Designing a minibinder against a DUF3253 protein

A lone tryptophan stands out among the arginines, lysines and serines of the binding site on this target, a DUF3253 domain-containing protein from Hyphomicrobiales.

Target sequence: MSENENDIEEVSDAPDPDLHQKIMQLARERGASKSLCPSEVARAIGGKDEKVWRQHMKPIRAQAVAMALAGEIEIRRKGKPVDPQDFKGVYRITLPSSNS

Starting minibinder, 76 residues: QSEEEIKRRIRRIARSLTREFFRIIRNGASIEEMKRLKERIEDFLDYIKELFPDPSYEAMDRFNKKASELEDAMDQ

A model of the two together, with the target as the first chain:
């Protein structure tokens, strides 16, 4: 079912199903051995204009944190997993390590 | 004063990283060299974010793309 109640353009920390799907799509396209930069997600949503796509960087970070806490992705810095609730600086998104 | 010194240092680091990146792409390099450069790029981006509350996202993204290209090169 579509999530018509949640506007993806609003500033929010709440989960965003469209953003969730975009992050998973791009992470899978990047592949298991490589990482996804959050700006790639932002450009996929906002297009080529930096003034437009940069607006998505904060919502993307909040979404990535939620997804990492749920075990759906990993947040990595300098090639290593970090605590999604306690990190600063640039980060990348990867698929989780293979374990069920 | 100190702002101009910081900007000069940033330009110097950016120029050095960019030069090394194109040398590696043009000439090839070991996996270890590529990993080291990727790490230096990520350190540089952290440095930028610590210094500027609202950095140029376009400028930072140019280096994020270089990091991704190094991953691509390492993955072959």

All structures and binding effects described here are computed, not measured. Each candidate adds substitutions to the template, meaning the best binder so far.

Q: What effect do E39Y, D43R and Y57E have on how well the binder recognises the target?

A: Predicted recognition suffers greatly, and the candidate has no reliable bound position. In the template, Asp43 on helix 2 forms a salt bridge with target Lys78, Tyr57 on helix 3 rests against target Glu50, Trp53, Arg54 and Met57, and Glu39 makes no lasting contact. The new arginine may repel target Lys78, and the new glutamate target Glu50.

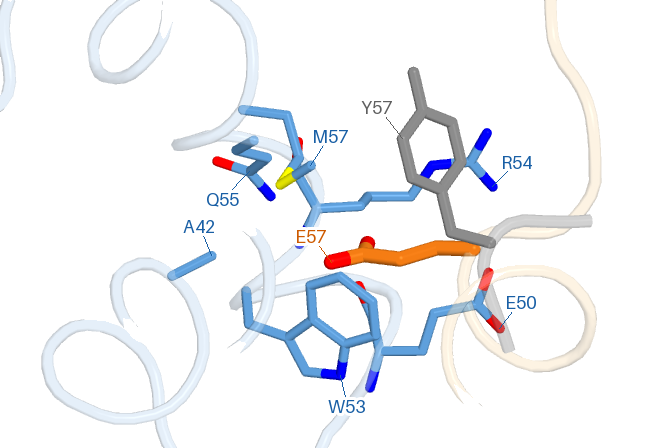
Y57E on the template's pose, with the old side chain gray, the new one orange, and target residues including Glu50, Trp53 and Arg54 blue. Here and below, any dashes link polar atoms that lie close in one sampled model; a bond that most other predictions lack is treated as absent in the text.

Q: Would Y57K, E58R, M60E and D75Q help or hurt the interaction?

A: They are predicted to hurt badly, leaving no convincing complex. The binder gives up Tyr57's ring, Glu58 beside target Glu50, Met60 near target Val90, and Asp75, which hydrogen-bonds to target Ser33. Positive charges near target Arg54 and an acid beside a valine are both plausible liabilities.

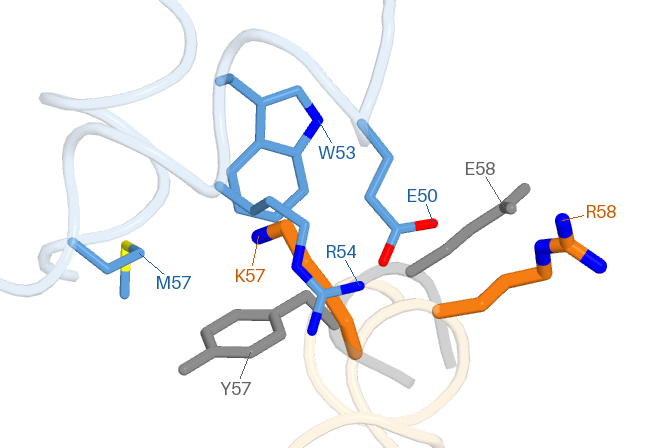
Y57K and E58R on the template's pose, with target Glu50, Trp53, Arg54 and Met57.

Q: Do D46E, S68D and D75Q reduce the binder's affinity?

A: Yes, predicted affinity falls sharply, and the binder's placement becomes uncertain. Binder Asp46 pairs with target Arg77 and hydrogen-bonds to the backbone of target Val90, a geometry that the longer glutamate may not fit. Binder Ser68 and Asp75 also make hydrogen bonds, to target Arg92 and Ser33, so the cause is not isolated.

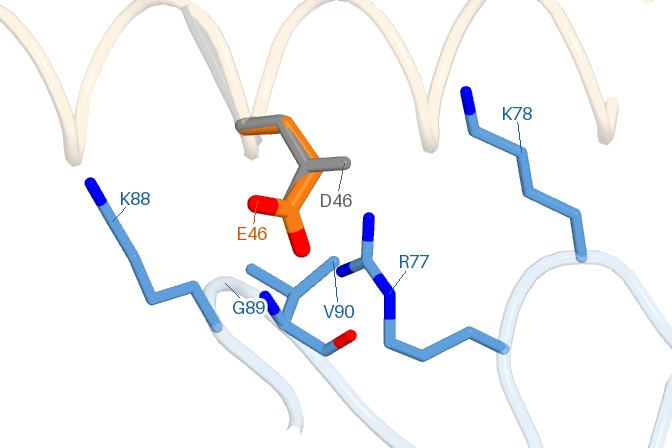
D46E on the template's pose, with target Arg77, Lys78 and Val90.

Q: How would binding shift if the binder took on E39W, D46Y and E58K?

A: It is predicted to weaken greatly, with no dependable docking. Tyrosine cannot replace binder Asp46's salt bridge to target Arg77. Lysine at binder position 58 might suit target Glu50, but any benefit is hidden, and position 39 has no regular contact to lose.

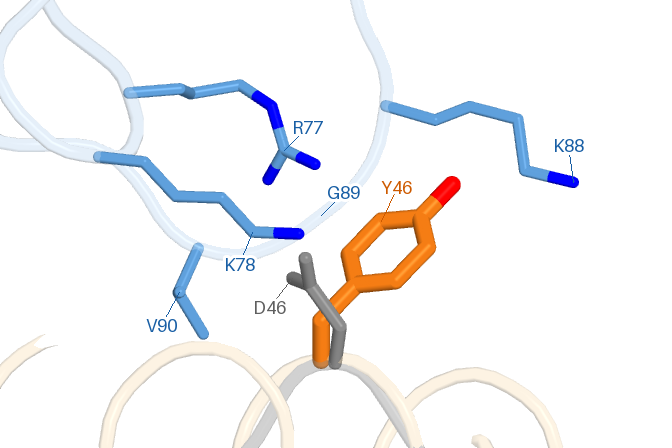
D46Y on the template's pose, with target Arg77, Lys78 and Val90.

Q: What do L45I, E58Y, S68E and E71F do to recognition?

A: Modelled recognition suffers severely, and no clear binding mode emerges. Binder Glu71 forms salt bridges with target Arg30 and Arg92 and hydrogen-bonds to target Ser35, none of which phenylalanine can do. That is a likely cause, although the other substitutions also alter side chains facing target Val90, Glu50 and Arg92.

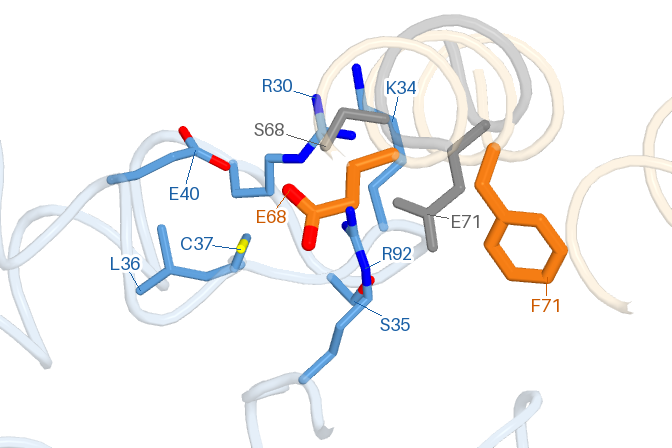
E71F and S68E on the template's pose, with target Arg30, Ser35, Glu40 and Arg92.

Q: Would E39W, D46Y and Y57S help or hurt?

A: They hurt heavily in the prediction, which cannot place the binder reliably. Binder Asp46 again gives up its charge opposite target Arg77, while a small polar serine replaces the ring lying against target Trp53. Either could contribute, as could the added tryptophan.

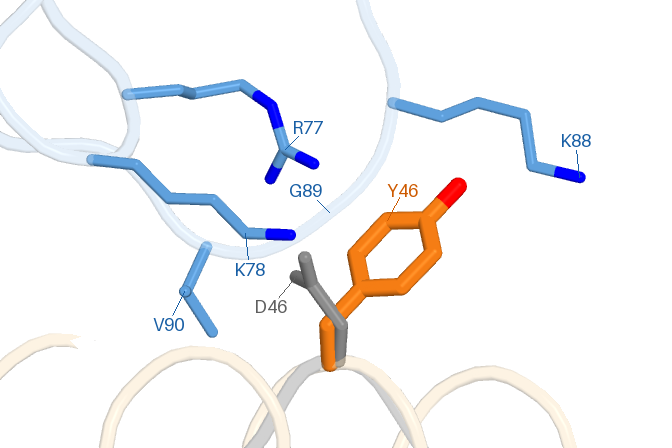
D46Y overlaid on the template, with target Arg77, Lys78, Gly89 and Val90.

Q: Do D46Y, K49N and M60V reduce affinity?

A: Yes, computed affinity drops steeply, without a trustworthy complex. Binder Asp46, Lys49 and, marginally, Met60 all meet target Val90, so these substitutions may loosen the hold on its loop. D46Y is a recurring suspect, though it always comes with other changes.

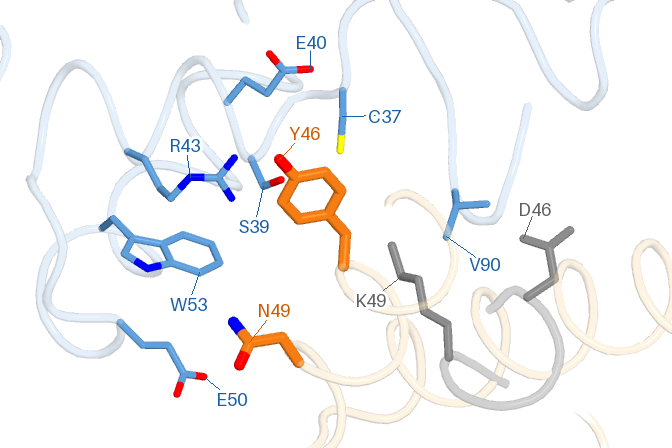
D46Y and K49N on the template's pose, with target residues including Ser39, Arg43, Trp53 and Val90.

Q: How would binding shift with Y57F, N64D, E71I and D75A?

A: It is expected to weaken greatly, and the bound arrangement is uncertain. Phenylalanine keeps a ring at binder position 57, but position 64 gains a charge beside target Cys37. Losing binder Glu71 and Asp75 probably strips polar partners from target Arg30, Ser33 and Ser35.

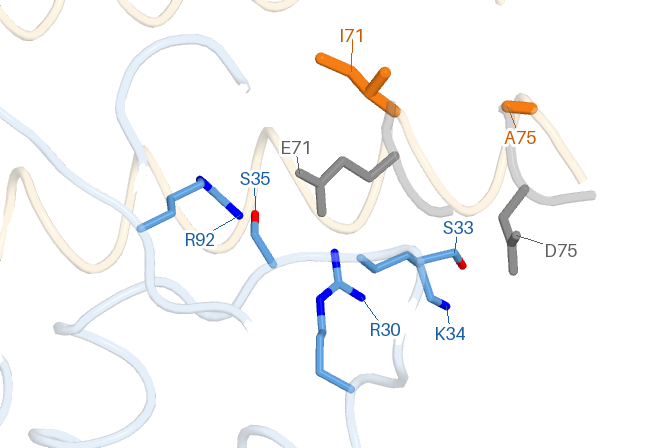
E71I and D75A on the template's pose, with target Arg30, Ser33, Lys34 and Ser35.

Q: How do I25M, Y57A and A67V affect recognition?

A: Predicted recognition improves, and this candidate becomes the template. Binder Val67 sits against target Arg92, which alanine only grazed. Binder Ala57 loses target Met57 but still touches target Glu50, Trp53 and Arg54, so the ring is dispensable here. Binder Asp54 loses its salt bridge to target Arg54, and position 25 on helix 1 stays outside the interface. Better packing by the valine may explain the gain, but it is not tested alone.

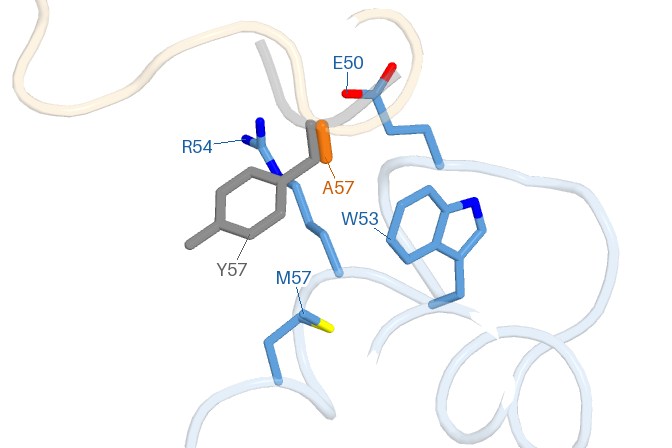
Y57A with target Glu50, Trp53, Arg54 and Met57.

Q: Would E32A, L45Q and D61A help or hurt the interaction?

A: They are predicted to hurt greatly, with no settled binding position. Binder Asp61 hydrogen-bonds to target Ser39, pairs with target Arg43 and leans on target Trp53, so trimming it to alanine probably costs much. Binder Leu45, against target Val90, also turns polar, while binder Glu32 has no steady partner.

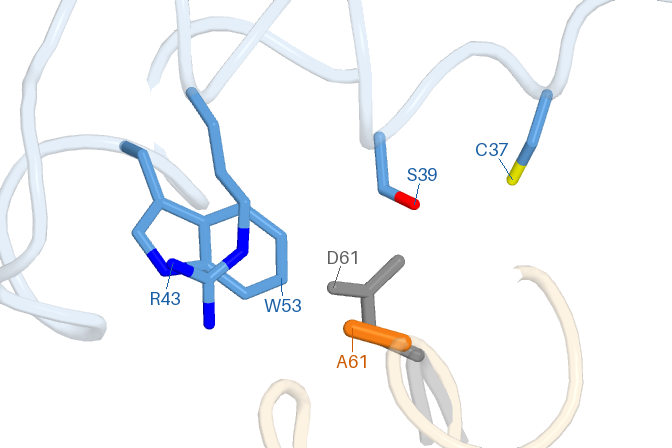
D61A on the template's pose, with target Cys37, Ser39, Arg43 and Trp53.

Q: Do D54E, M60I and N64G reduce affinity?

A: No, they raise predicted affinity, and all three enter the template. Binder Ile60 nestles against target Val90, which methionine hardly reached. Binder Gly64 gives up contact with target Cys37 but keeps a backbone hydrogen bond to target Arg92, and the binder's loop position 54 still only brushes target Arg54. Elsewhere, binder Asp75 trades its hydrogen bond to target Ser33 for a salt bridge with target Lys34. A branched hydrophobic residue and a tiny one a turn apart may let helix 3 seat better.

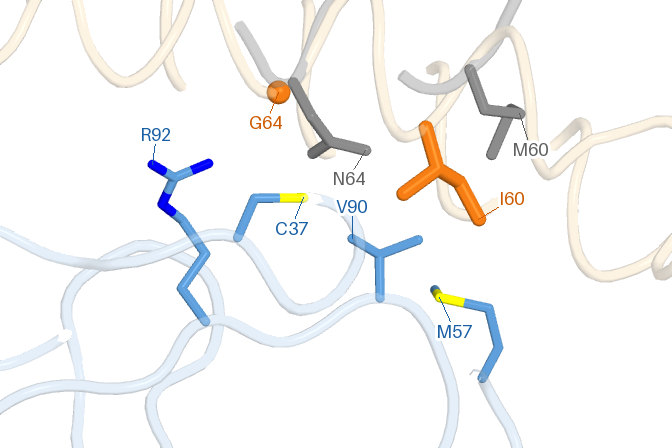
N64G and M60I with target Cys37, Met57, Val90 and Arg92.

Q: How would binding shift if the binder took on K49L, K65Q and S68N?

A: Predicted binding hardly shifts, so the template stays. Binder Leu49 covers target Gly89 and Val90 as lysine did, and binder Gln65 removes a positive charge near target Arg43. Binder Asn68 keeps serine's hydrogen bond to target Arg92, adds one to target Glu40, and touches target Arg30 without the former backbone bond. The contacts do not explain why these apparent gains bring no benefit.

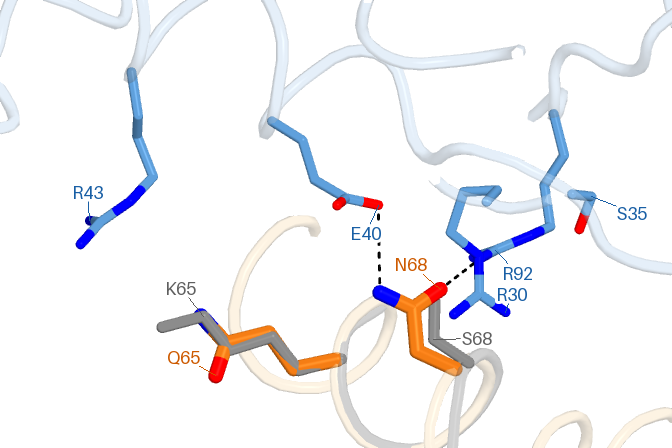
S68N and K65Q with target Arg30, Glu40, Arg43 and Arg92.

Q: What effect do L45Q, Y47N and K65Q have on recognition?

A: Modelled recognition suffers greatly. The binder shifts position: its residues 45 and 49 leave target Val90, its Asp46 loses a salt bridge to target Lys78, and its Ala57 leaves target Trp53. K65Q is tolerated in the previous candidate, which points toward the other substitutions. Binder position 47 makes no lasting target contact either way, so its tyrosine may support the binder's own fold.

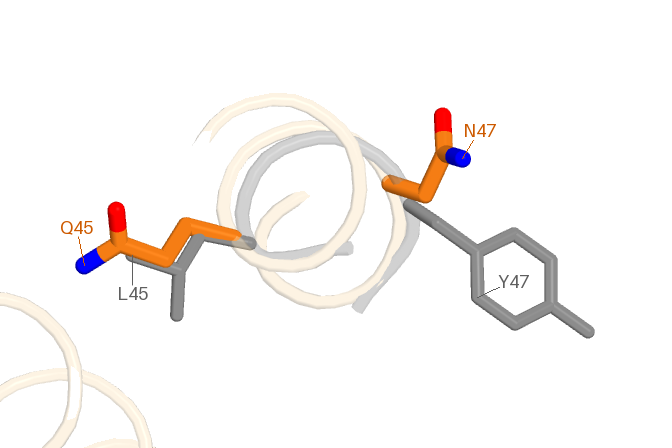
L45Q and Y47N, with the template laid onto the candidate's pose and no target residue near enough to draw.

Q: Would E42L, L45Q, E58A and S68N help or hurt?

A: They are predicted to help, and all four join the template. Binder Leu42 keeps contact with target Lys78, and binder Gln45 here stays against target Val90, so L45Q is not harmful in every setting. Binder Ala58 loses a backbone hydrogen bond to target Glu50 but still touches it, without setting acid against acid. Binder Asn68 again adds a hydrogen bond to target Glu40. Elsewhere, binder Asp75 regains target Ser33 and binder Gly64 loses its bond to target Arg92. Less repulsion and better hydrogen bonding may act together.

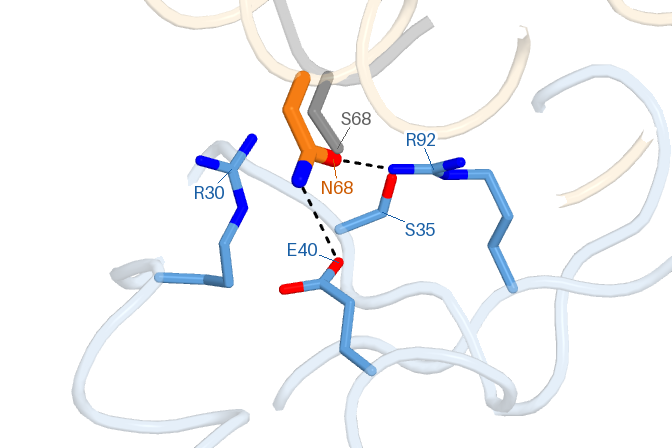
S68N with target Arg30, Ser35, Glu40 and Arg92.

Q: Do P55K, V67F and E71L reduce the binder's affinity?

A: Yes, predicted affinity falls sharply, and no credible complex forms. Leucine cannot reproduce binder Glu71's polar bonds to target Arg30 and Ser35. Phenylalanine may also crowd target Arg92 where valine fits, and lysine replaces a rigid loop proline near the positive target Arg54.

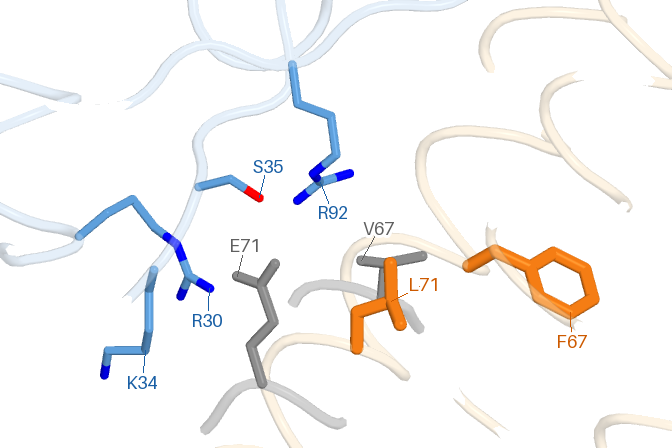
E71L and V67F on the template's pose, with target Arg30, Lys34, Ser35 and Arg92.

Q: How would binding shift with I60V, D61A and D75E?

A: It is expected to weaken severely, with the docking left in doubt. Removing binder Asp61 again takes a partner from target Ser39 and Arg43, a likely cause. Valine also offers less bulk to target Val90, and glutamate lengthens the acid facing target Ser33 and Lys34.

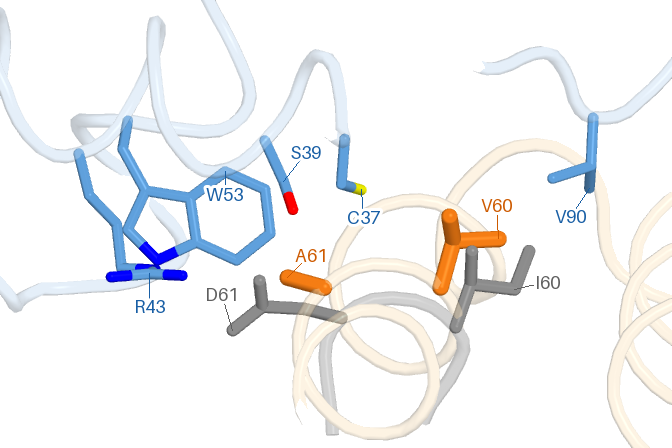
D61A and I60V on the template's pose, with target Ser39, Arg43, Trp53 and Val90.

Q: What do A57Q, A58R and E71M do to recognition?

A: Computed recognition suffers badly, and the binder finds no reliable position. Methionine is flexible but lacks the carboxylate that binder Glu71 offers target Arg30 and Ser35. Enlarging the binder's alanines may also crowd target Arg54 and Glu50.

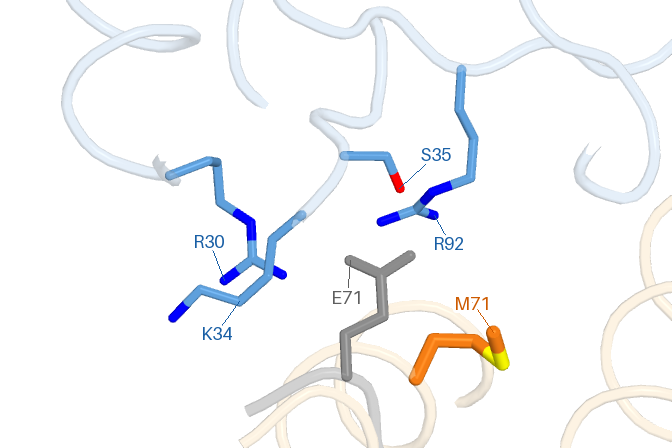
E71M on the template's pose, with target Arg30, Lys34, Ser35 and Arg92.

The best design overall is the candidate that adds E42L, L45Q, E58A and S68N to the inherited I25M, Y57A, A67V, D54E, M60I and N64G. It is predicted to bind far better than the start, with a confidently modelled interface.

Final sequence: QSEEEIKRRIRRIARSLTREFFRIMRNGASIEEMKRLKERILDFQDYIKELFPEPSAAAIDRFGKKVNELEDAMDQ

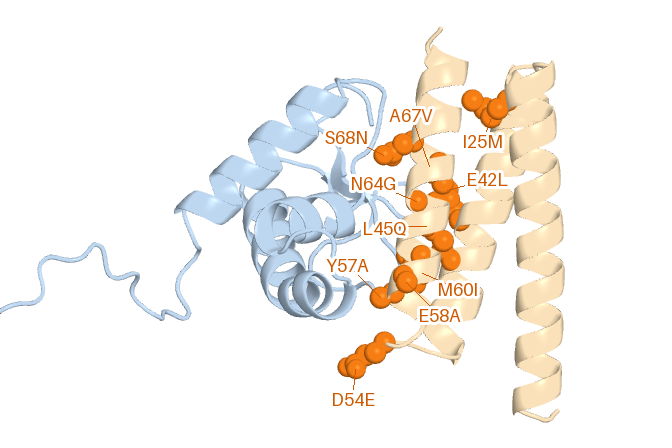
The final complex, with the target pale blue, the binder pale orange, and side chains that differ from the start as orange spheres.

Against this target, the predictions favor a binder whose acids meet the basic site: Asp46 for target Arg77, Lys78 and the Val90 backbone, Asp61 for target Ser39 and Arg43 beside Trp53, and Glu71 for target Arg30 and Ser35. Every candidate replacing one of these fares far worse, though always alongside other substitutions. Binder Asp43, Asp72 and Asp75 supply further salt bridges.

Around those acids, the predictions favor small side chains at binder positions 57, 58 and 64, isoleucine at 60 against target Val90, and valine at 67 against target Arg92, with a neutral hydrogen-bonding residue at 68. They argue against hydrophobic replacements for the central acids, new acids at binder positions 57, 60, 64 or 68, and positive charges at 55, 57 or 58, although each of these preferences is inferred from grouped substitutions.